# Designing a minibinder for a type II secretion system protein

An exposed β-strand poses a chemical problem. Its backbone offers hydrogen bonds, but water can supply those too, so a binder must also suit the oily and charged side chains nearby. The target here, a type II secretion system protein from a Candidatus Saccharibacteria bacterium, presented such a site to a 78-residue minibinder.

Target sequence: MRTKFLKFRQAGDTIVEVMASITVLGLAMGAAYGLSNRSFNTAVHTHDRIEALSLAAGQIEFLKDRGLKNTIGTLPSGQFCFNDSNGSTMGVSSCQAYRGSIYNIVISYSANVFTVRTTWIAGGSGDQKQLTLFYKPPS

Starting binder: GVRVAVITDDDGDVVAVVLIPDDDGDGDIALSEEDNALVRDILEELADQDPDLPPPPIPDDATQAEIEAAVRDFLAAL

Predicted complex (target, then binder):
């Protein structure tokens, strides 16, 4: 059985491992794809999931910057997030309060893969929601 | 249910995988057998692009943590 796979792409950028993948991720996930649970298609159906993904992609941009500067080794060994204003790392107790939003974003690093977990409480229902982004920096 | 997005760079190399649980039924730590099969199928499809890289096994009763570990381990091996 052949399965079609929607790939997200950089729009004309020359520094691929650094810039375009995560920026294109946020735009393509929010704007143009139809994905499903059956054929490698994933749809982001709600505004809060698009927003959560955009915030997670913003955290990935700071990780990409650390890769460019060869400073990934300076990141905390435990859980952390980035300060959106300056890209410094913060402990998890600051990650929601600093952002001023309903979203909590926690980053961890293991085996050369970053796990960016975004959680929030859905307005109206009170259910906890989450999405998890696994990001592999260029080797 | 779960939705999966795979992001590649311009060369076609996988740089990110996103797991997005469905809105109304996915507060639990365990995914269904259908969810596990979907993630397994996606990893197998990605592994076909690199014949030296077998995907890690994902059992039908895998927990969410086990699926996340499988995805992370697969990305780490790329």
């Amino acid at each position: 059985m052949r399965t079609k796979f929607l790939k997200f792409r950089q729009a004309g950028d020359t520094i691929v491992e650094v810039m375009a993948s995560i920026t294109v991720l946020g735009l393509a996930m929010g704007a143009a794809y139809g994905l499903s649970n059956r054929s490698f298609n994933t749809a982001v159906h709600t505004h809060d999931r698009i927003e959560a993904l955009s915030l997670a992609a913003g955290q990935i941009e700071f990780l990409k910057d650390r890769g460019l500067k060869n400073t990934i080794g300076t990141l905390p060994s435990g859980q952390f997030c980035f300060n959106d204003s300056n890209g410094s790392t913060m402990g998890v107790s600051s990650c929601q309060a600093y952002r001023g939003s309903i979203y909590n974003i926690v980053i961890s690093y293991s085996a050369n893969v970053f796990t960016v977990r975004t959680t929030w409480i859905a307005g109206g229902s009170g259910d906890q929601k989450q999405l998890t982004l696994f990001y592999k920096p260029p080797s | 249910g779960v939705r999966v997005a795979v992001i590649t760079d311009d060369d076609g190399d996988v740089v990110a995988v996103v797991l997005i649980p469905d809105d109304d039924g996915d507060g639990d730590i365990a995914l269904s057998e259908e969810d596990n099969a979907l993630v397994r199928d996606i990893l197998e499809e990605l592994a076909d692009q690199d014949p030296d890289l077998p995907p890690p096994p994902i059992p039908d009763d895998a927990t969410q943590a086990e699926i996340e570990a499988a995805v992370r381990d697969f990305l780490a091996a790329l």

All structures and outcomes here came from computational prediction, and real binding may differ.

At the start, the binder's second strand paired with target Thr132, Phe134 and Lys136, while its second helix covered target Val113 and Phe134. A script made each candidate by changing the parent, the best design up to that point. Only candidates predicted to improve on the parent replaced it.

1. Val6Tyr and Leu38Gln came first. In the binder's first strand, Val6 grazed target Phe5, Leu6 and Phe8, while Leu38, in its first helix, had no lasting target contact. The predicted effect on binding was unfavorable. The candidate could not be placed reliably, leaving each change's role unknown.

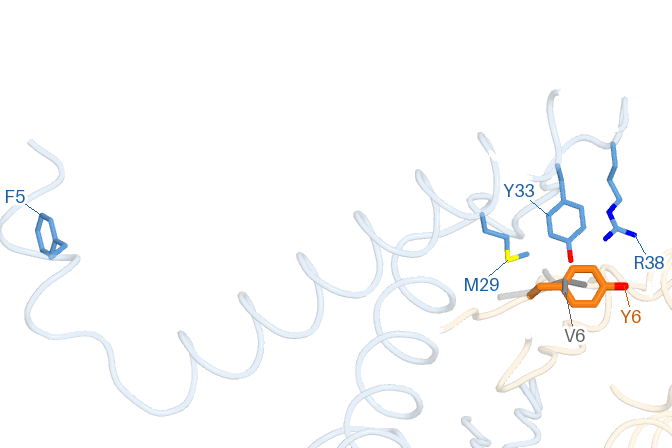
Val6Tyr, with the old side chain in gray, the new one in orange, and target Phe5, Met29, Tyr33 and Arg38 in blue. Dashes in these pictures mark polar contacts in a single prediction; a bond that most other predictions lack is treated as absent in the text.

2. Ile42Asn altered a first-helix residue with no consistent target contact. According to the structural model, it decreased binding. No dependable pose emerged, but a polar amide may have weakened the binder's own packing.

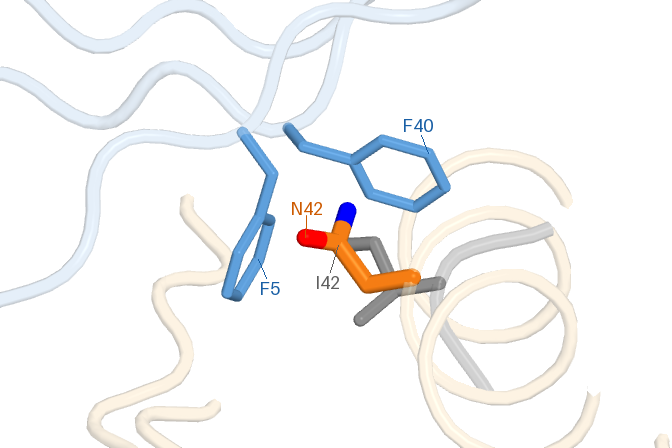
Ile42Asn overlaid on the parent's pose, with target Phe5 and Phe40.

3. Glu68Thr replaced a second-helix residue that formed a salt bridge with target Arg117 and lay against Phe134. In this model, the candidate appeared worse at binding. Its placement was uncertain, though short, neutral threonine could not have kept the salt bridge, a likely cost.

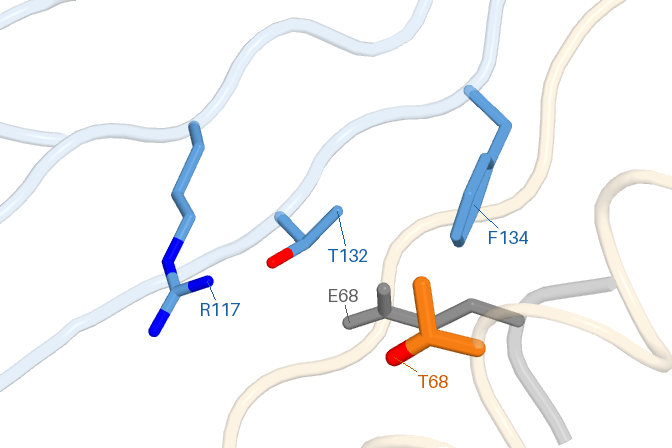
Glu68Thr with target Arg117, Thr132 and Phe134.

4. Arg3Asp and Pro21Val altered both binder strands. Arg3 hydrogen-bonded to target Ala43 but sat near the similarly charged Arg49. Pro21 touched target Gln130 and bonded through its backbone to Arg49. The computed effect on binding was favorable, and both changes were kept. In a shifted pose, Asp3 formed a salt bridge with target Arg49, Val21 paired backbones with target Gln130, and binder Asp22 bridged to target Lys129. Relieved repulsion and a backbone NH, which proline lacks, could both have helped.

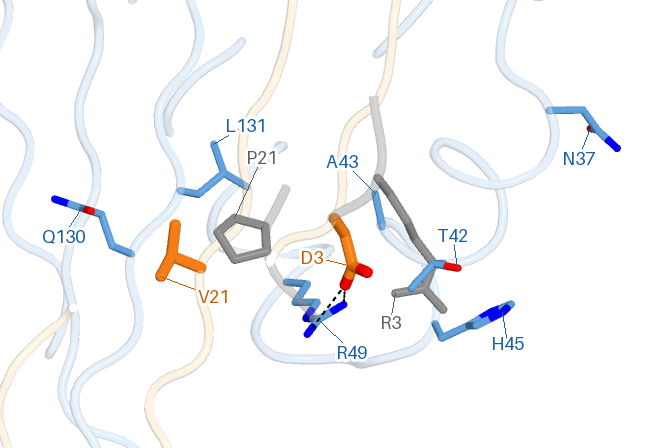
Arg3Asp and Pro21Val with target residues including Thr42, Ala43, Arg49 and Gln130.

5. Val17Gly removed a second-strand side chain where the backbone paired with target Phe134. The model predicted a large decrease in binding and gave no trustworthy pose. Glycine can make the same backbone bonds, but its flexibility probably undermined the strand.

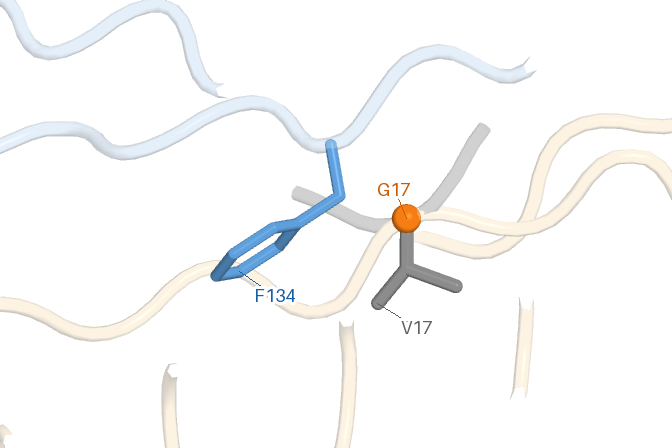
Val17Gly overlaid on the parent's pose, with target Phe134.

6. Asp23Asn came with Ala76Gly. The binder's loop residue Asp23 bonded to the backbone of target Gln128, near the negative Asp127, while second-helix Ala76 rested on target Ala111. In this model, the candidate appeared better at binding, and it became the parent. Both new residues only brushed the target, but the pose shifted and binder Leu75 settled against target Lys136. Less repulsion, a closer helix approach or both may have contributed.

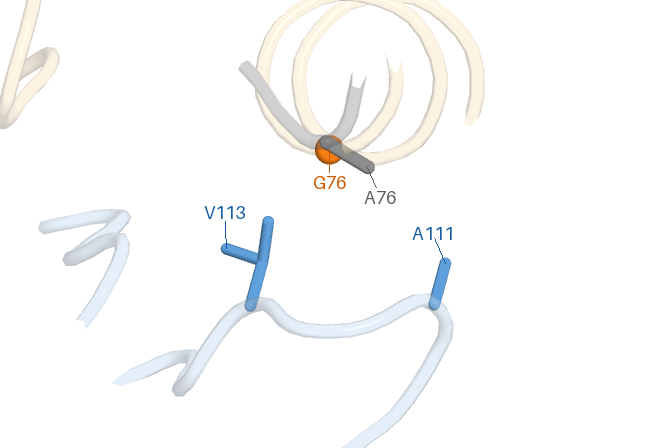
Ala76Gly with target Ala111 and Val113.

7. Gly25Gln added a side chain at a loop position without a regular target partner. The predicted effect on binding was essentially null, so the parent stayed. Glutamine found no partner either and presumably faced water.

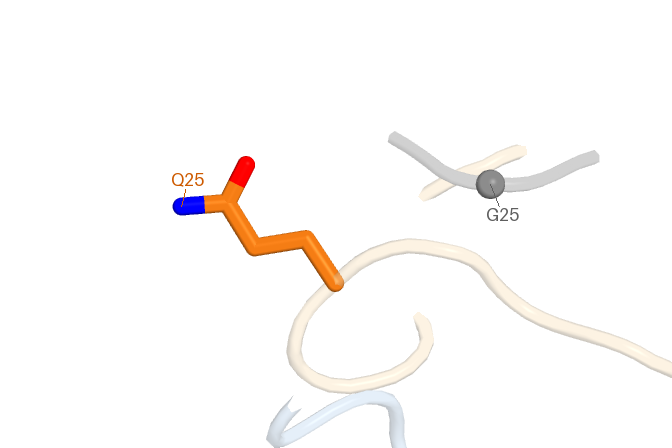
Gly25Gln with the parent overlaid on the new pose and no target residue close enough to draw.

8. Arg72Tyr changed a second-helix residue lying across target Ser110, Val113 and Phe134. According to the structural model, binding fell sharply. Tyrosine kept those neighbors and bonded to the Ser110 backbone, but binder Leu75 lost its packing against target Lys136. The rigid ring may have fitted less easily than flexible arginine.

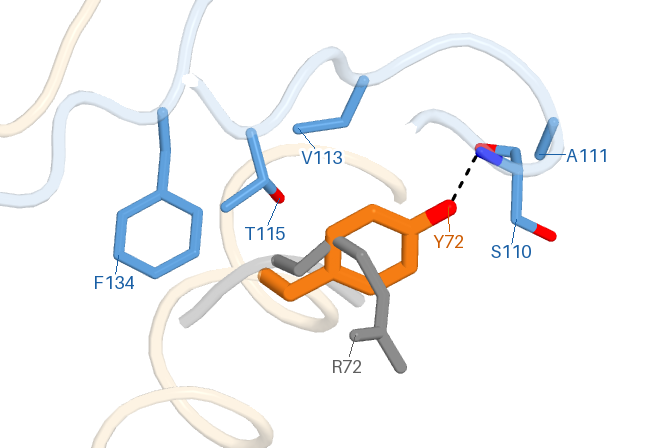
Arg72Tyr with target residues including Ser110, Val113 and Phe134.

9. Asp24Val replaced a loop residue that had no stable hold on the target. The modelled candidate appeared better at binding, and the change was carried forward. Val24 made a backbone hydrogen bond with target Gln128. Valine favors an extended backbone, so it plausibly lengthened the strand pairing.

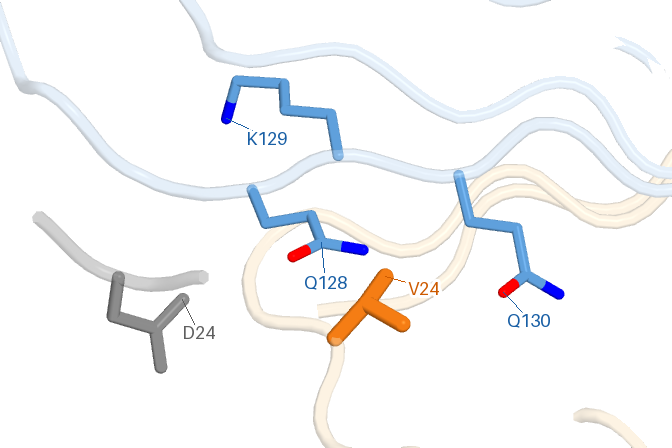
Asp24Val with target Gln128, Lys129 and Gln130, the parent overlaid on the new pose.

10. Asp22Trp and Val71Glu came together. Loop residue Asp22 formed salt bridges with target Arg49 and Lys129, and second-helix Val71 pressed against target Phe134. The expected effect on binding was strongly unfavorable, with no reliable pose. Removing the bridging charge or placing a carboxylate in an oily contact could each have been costly.

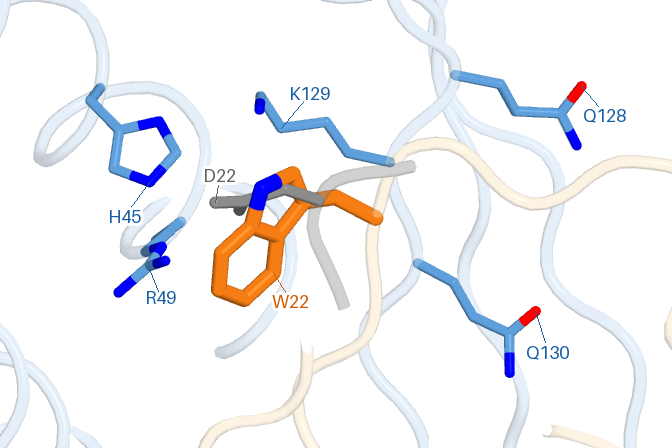
Asp22Trp overlaid on the parent's pose, with target residues including Arg49 and Lys129.

11. Asp10Glu accompanied Leu75Phe. The backbone of loop residue Asp10 bonded to target Arg9, while second-helix Leu75 touched target Val113, Phe134 and Lys136. The model left binding about unchanged, and neither change was kept. The pose moved, Glu10 had no lasting contact, and Phe75 added target Tyr135 to leucine's partners. A gain may have offset a loss, or neither mattered much.

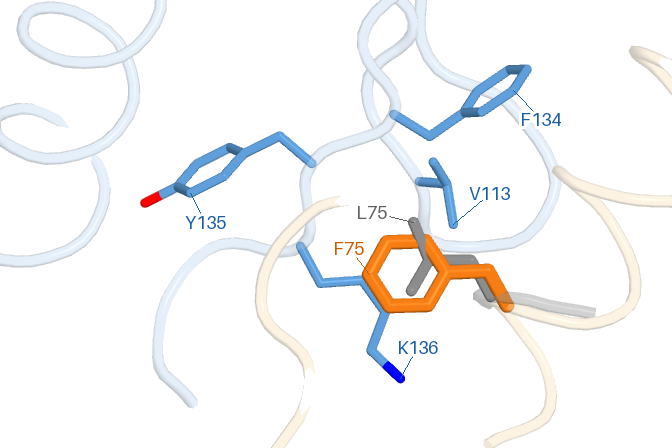
Leu75Phe with target Val113, Phe134, Tyr135 and Lys136, the parent overlaid on the new pose.

12. Gly76Tyr put a ring where glycine skimmed target Ala111, Asn112, Val113 and Lys136. In this model, the candidate appeared far worse at binding. Tyr76 met target Ala111, the pose shifted, and binder Arg72 left target Ser110. The added bulk probably displaced the helix.

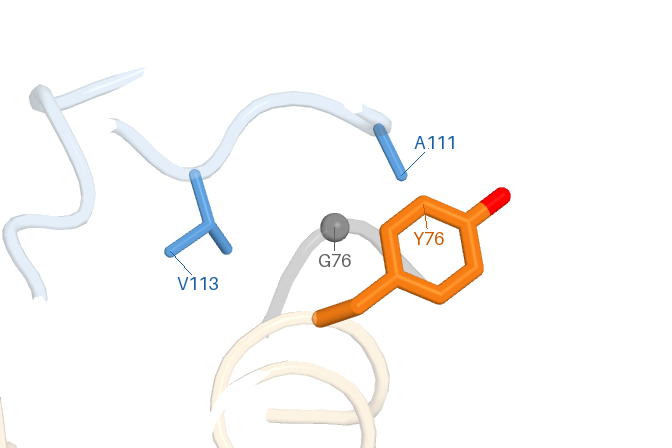
Gly76Tyr with target Ala111 and Val113.

13. Asp10His and Ile42Tyr revisited the loop residue bonded to target Arg9 and the first-helix residue without a target partner. The predicted effect on binding was unfavorable. In an altered pose, His10 touched target Thr14 and binder Asp3 bonded to target Ser39, while Tyr42 stayed unengaged. These contacts did not explain the decline.

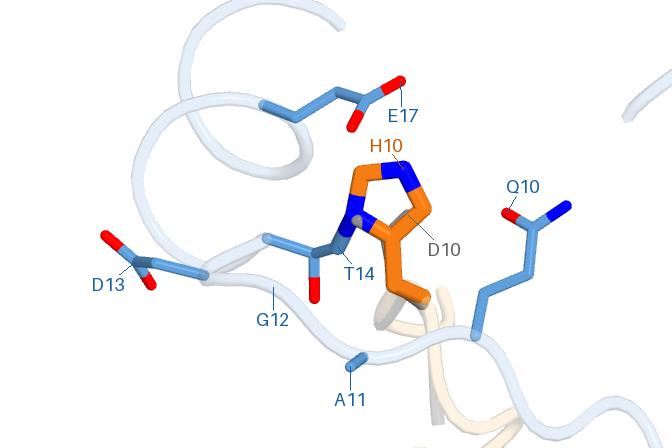
Asp10His with target residues including Gln10, Asp13 and Thr14, the parent overlaid on the new pose.

14. Arg72Glu reversed the charge lying over target Ser110, Val113 and Phe134. According to the structural model, it decreased binding. The binder shifted, and Glu72 kept the latter two contacts, trading Ser110 for a hydrogen bond to target Thr115. Arginine's reach or charge apparently mattered more.

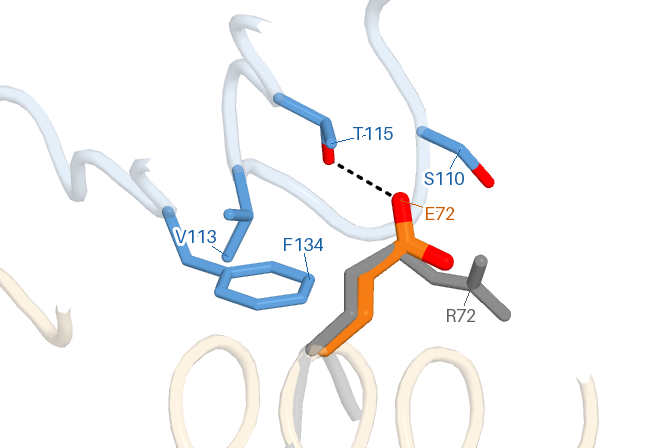
Arg72Glu with target Ser110, Val113, Thr115 and Phe134, the parent overlaid on the new pose.

15. Val17Ala came with Ala77Gln. Val17 paired backbones with target Phe134, and Ala77, ending the second helix, grazed target Lys136. The modelled candidate appeared much worse at binding. Both contacts survived a shift in pose and so offered no explanation. As with glycine, losing valine's strand preference was a plausible cause, though Gln77 may have contributed.

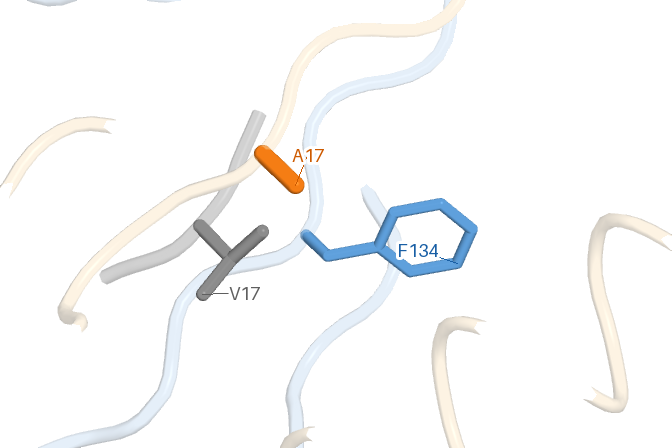
Val17Ala with target Phe134.

16. Arg72Trp introduced a double ring where arginine spanned target Ser110, Val113 and Phe134. The computed effect on binding was strongly unfavorable. Tryptophan added target Ala111, but the pose moved, breaking hydrogen bonds from binder Gln64 to target Gln130 and from binder Leu75 to target Lys136. Accommodating the ring seemingly disturbed the whole helix.

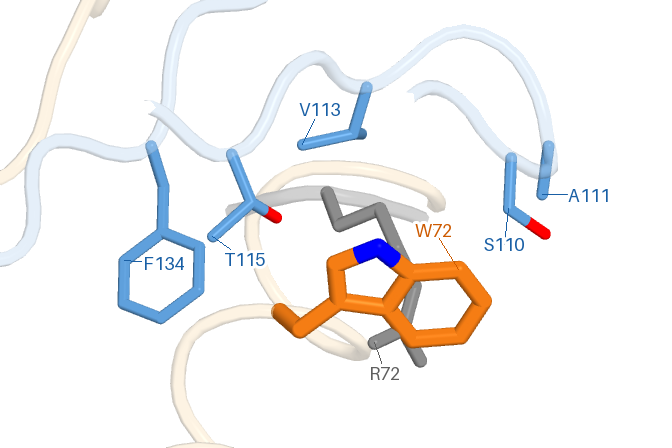
Arg72Trp with target Ser110, Ala111, Val113, Thr115 and Phe134.

17. Val71Ile added one carbon to a side chain resting on target Phe134. According to the structural model, it increased binding, and it was kept. Ile71 still met Phe134, while binder Val17 replaced binder Leu19 against that ring. The larger side chain probably made this hydrophobic cluster fit more snugly.

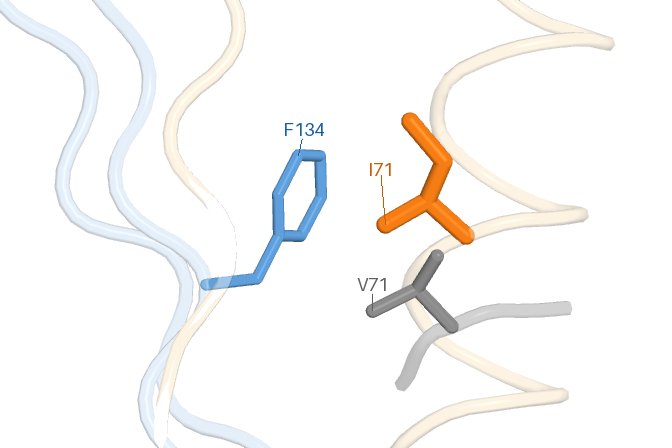
Val71Ile with target Phe134.

18. Asp50Asn and Gly76Ala changed a loop residue without a target partner and the glycine skimming the surface around target Ala111. In this model, the candidate appeared worse at binding. Asn50 stayed unengaged and Ala76 touched Ala111. As the pose shifted, binder Val17, Arg72 and Leu75 lost their packing against target Phe134, Ser110 and Lys136, respectively. Crowding at position 76 would fit the earlier results, although alanine was not tested alone.

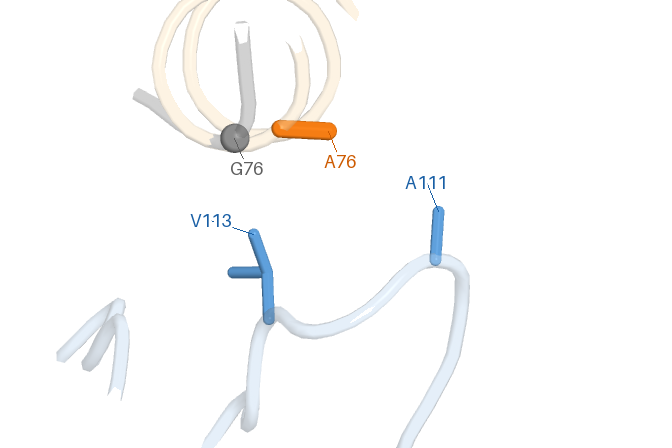
Gly76Ala with target Ala111 and Val113.

The best design was candidate 17, predicted to bind far better than the start. It carried Arg3Asp, Pro21Val, Asp23Asn, Asp24Val, Val71Ile and Ala76Gly.

Final binder: GVDVAVITDDDGDVVAVVLIVDNVGDGDIALSEEDNALVRDILEELADQDPDLPPPPIPDDATQAEIEAAIRDFLGAL

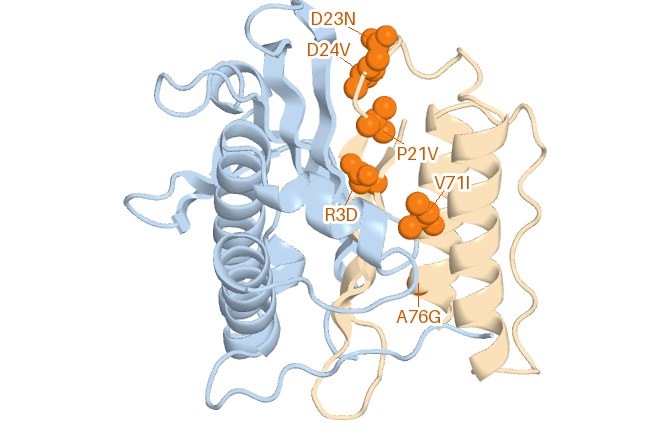
The final complex, with the target in pale blue, the binder in pale orange and side chains that differ from the start as orange spheres.

The predictions favored extended backbone pairing, with binder valines 15, 17, 21 and 24 and Leu19 running along the target from Lys136 to Gln128. They also favored acidic binder residues facing the target's positive charges: Asp3 with Arg49, Asp22 with Arg49 and Lys129, and Glu68 with Arg117. Around target Phe134 and Val113, they favored hydrophobic side chains at binder positions 17, 71 and 75, long, flexible arginine at 72, and glycine at 76.

They disfavored glycine at binder position 17, threonine at 68, rings or glutamate at 72, and bulk at 76. Both candidates that replaced binder Ile42 also fared worse, although it had no steady target contact. An extra local contact often failed to improve predicted binding when contacts elsewhere were lost.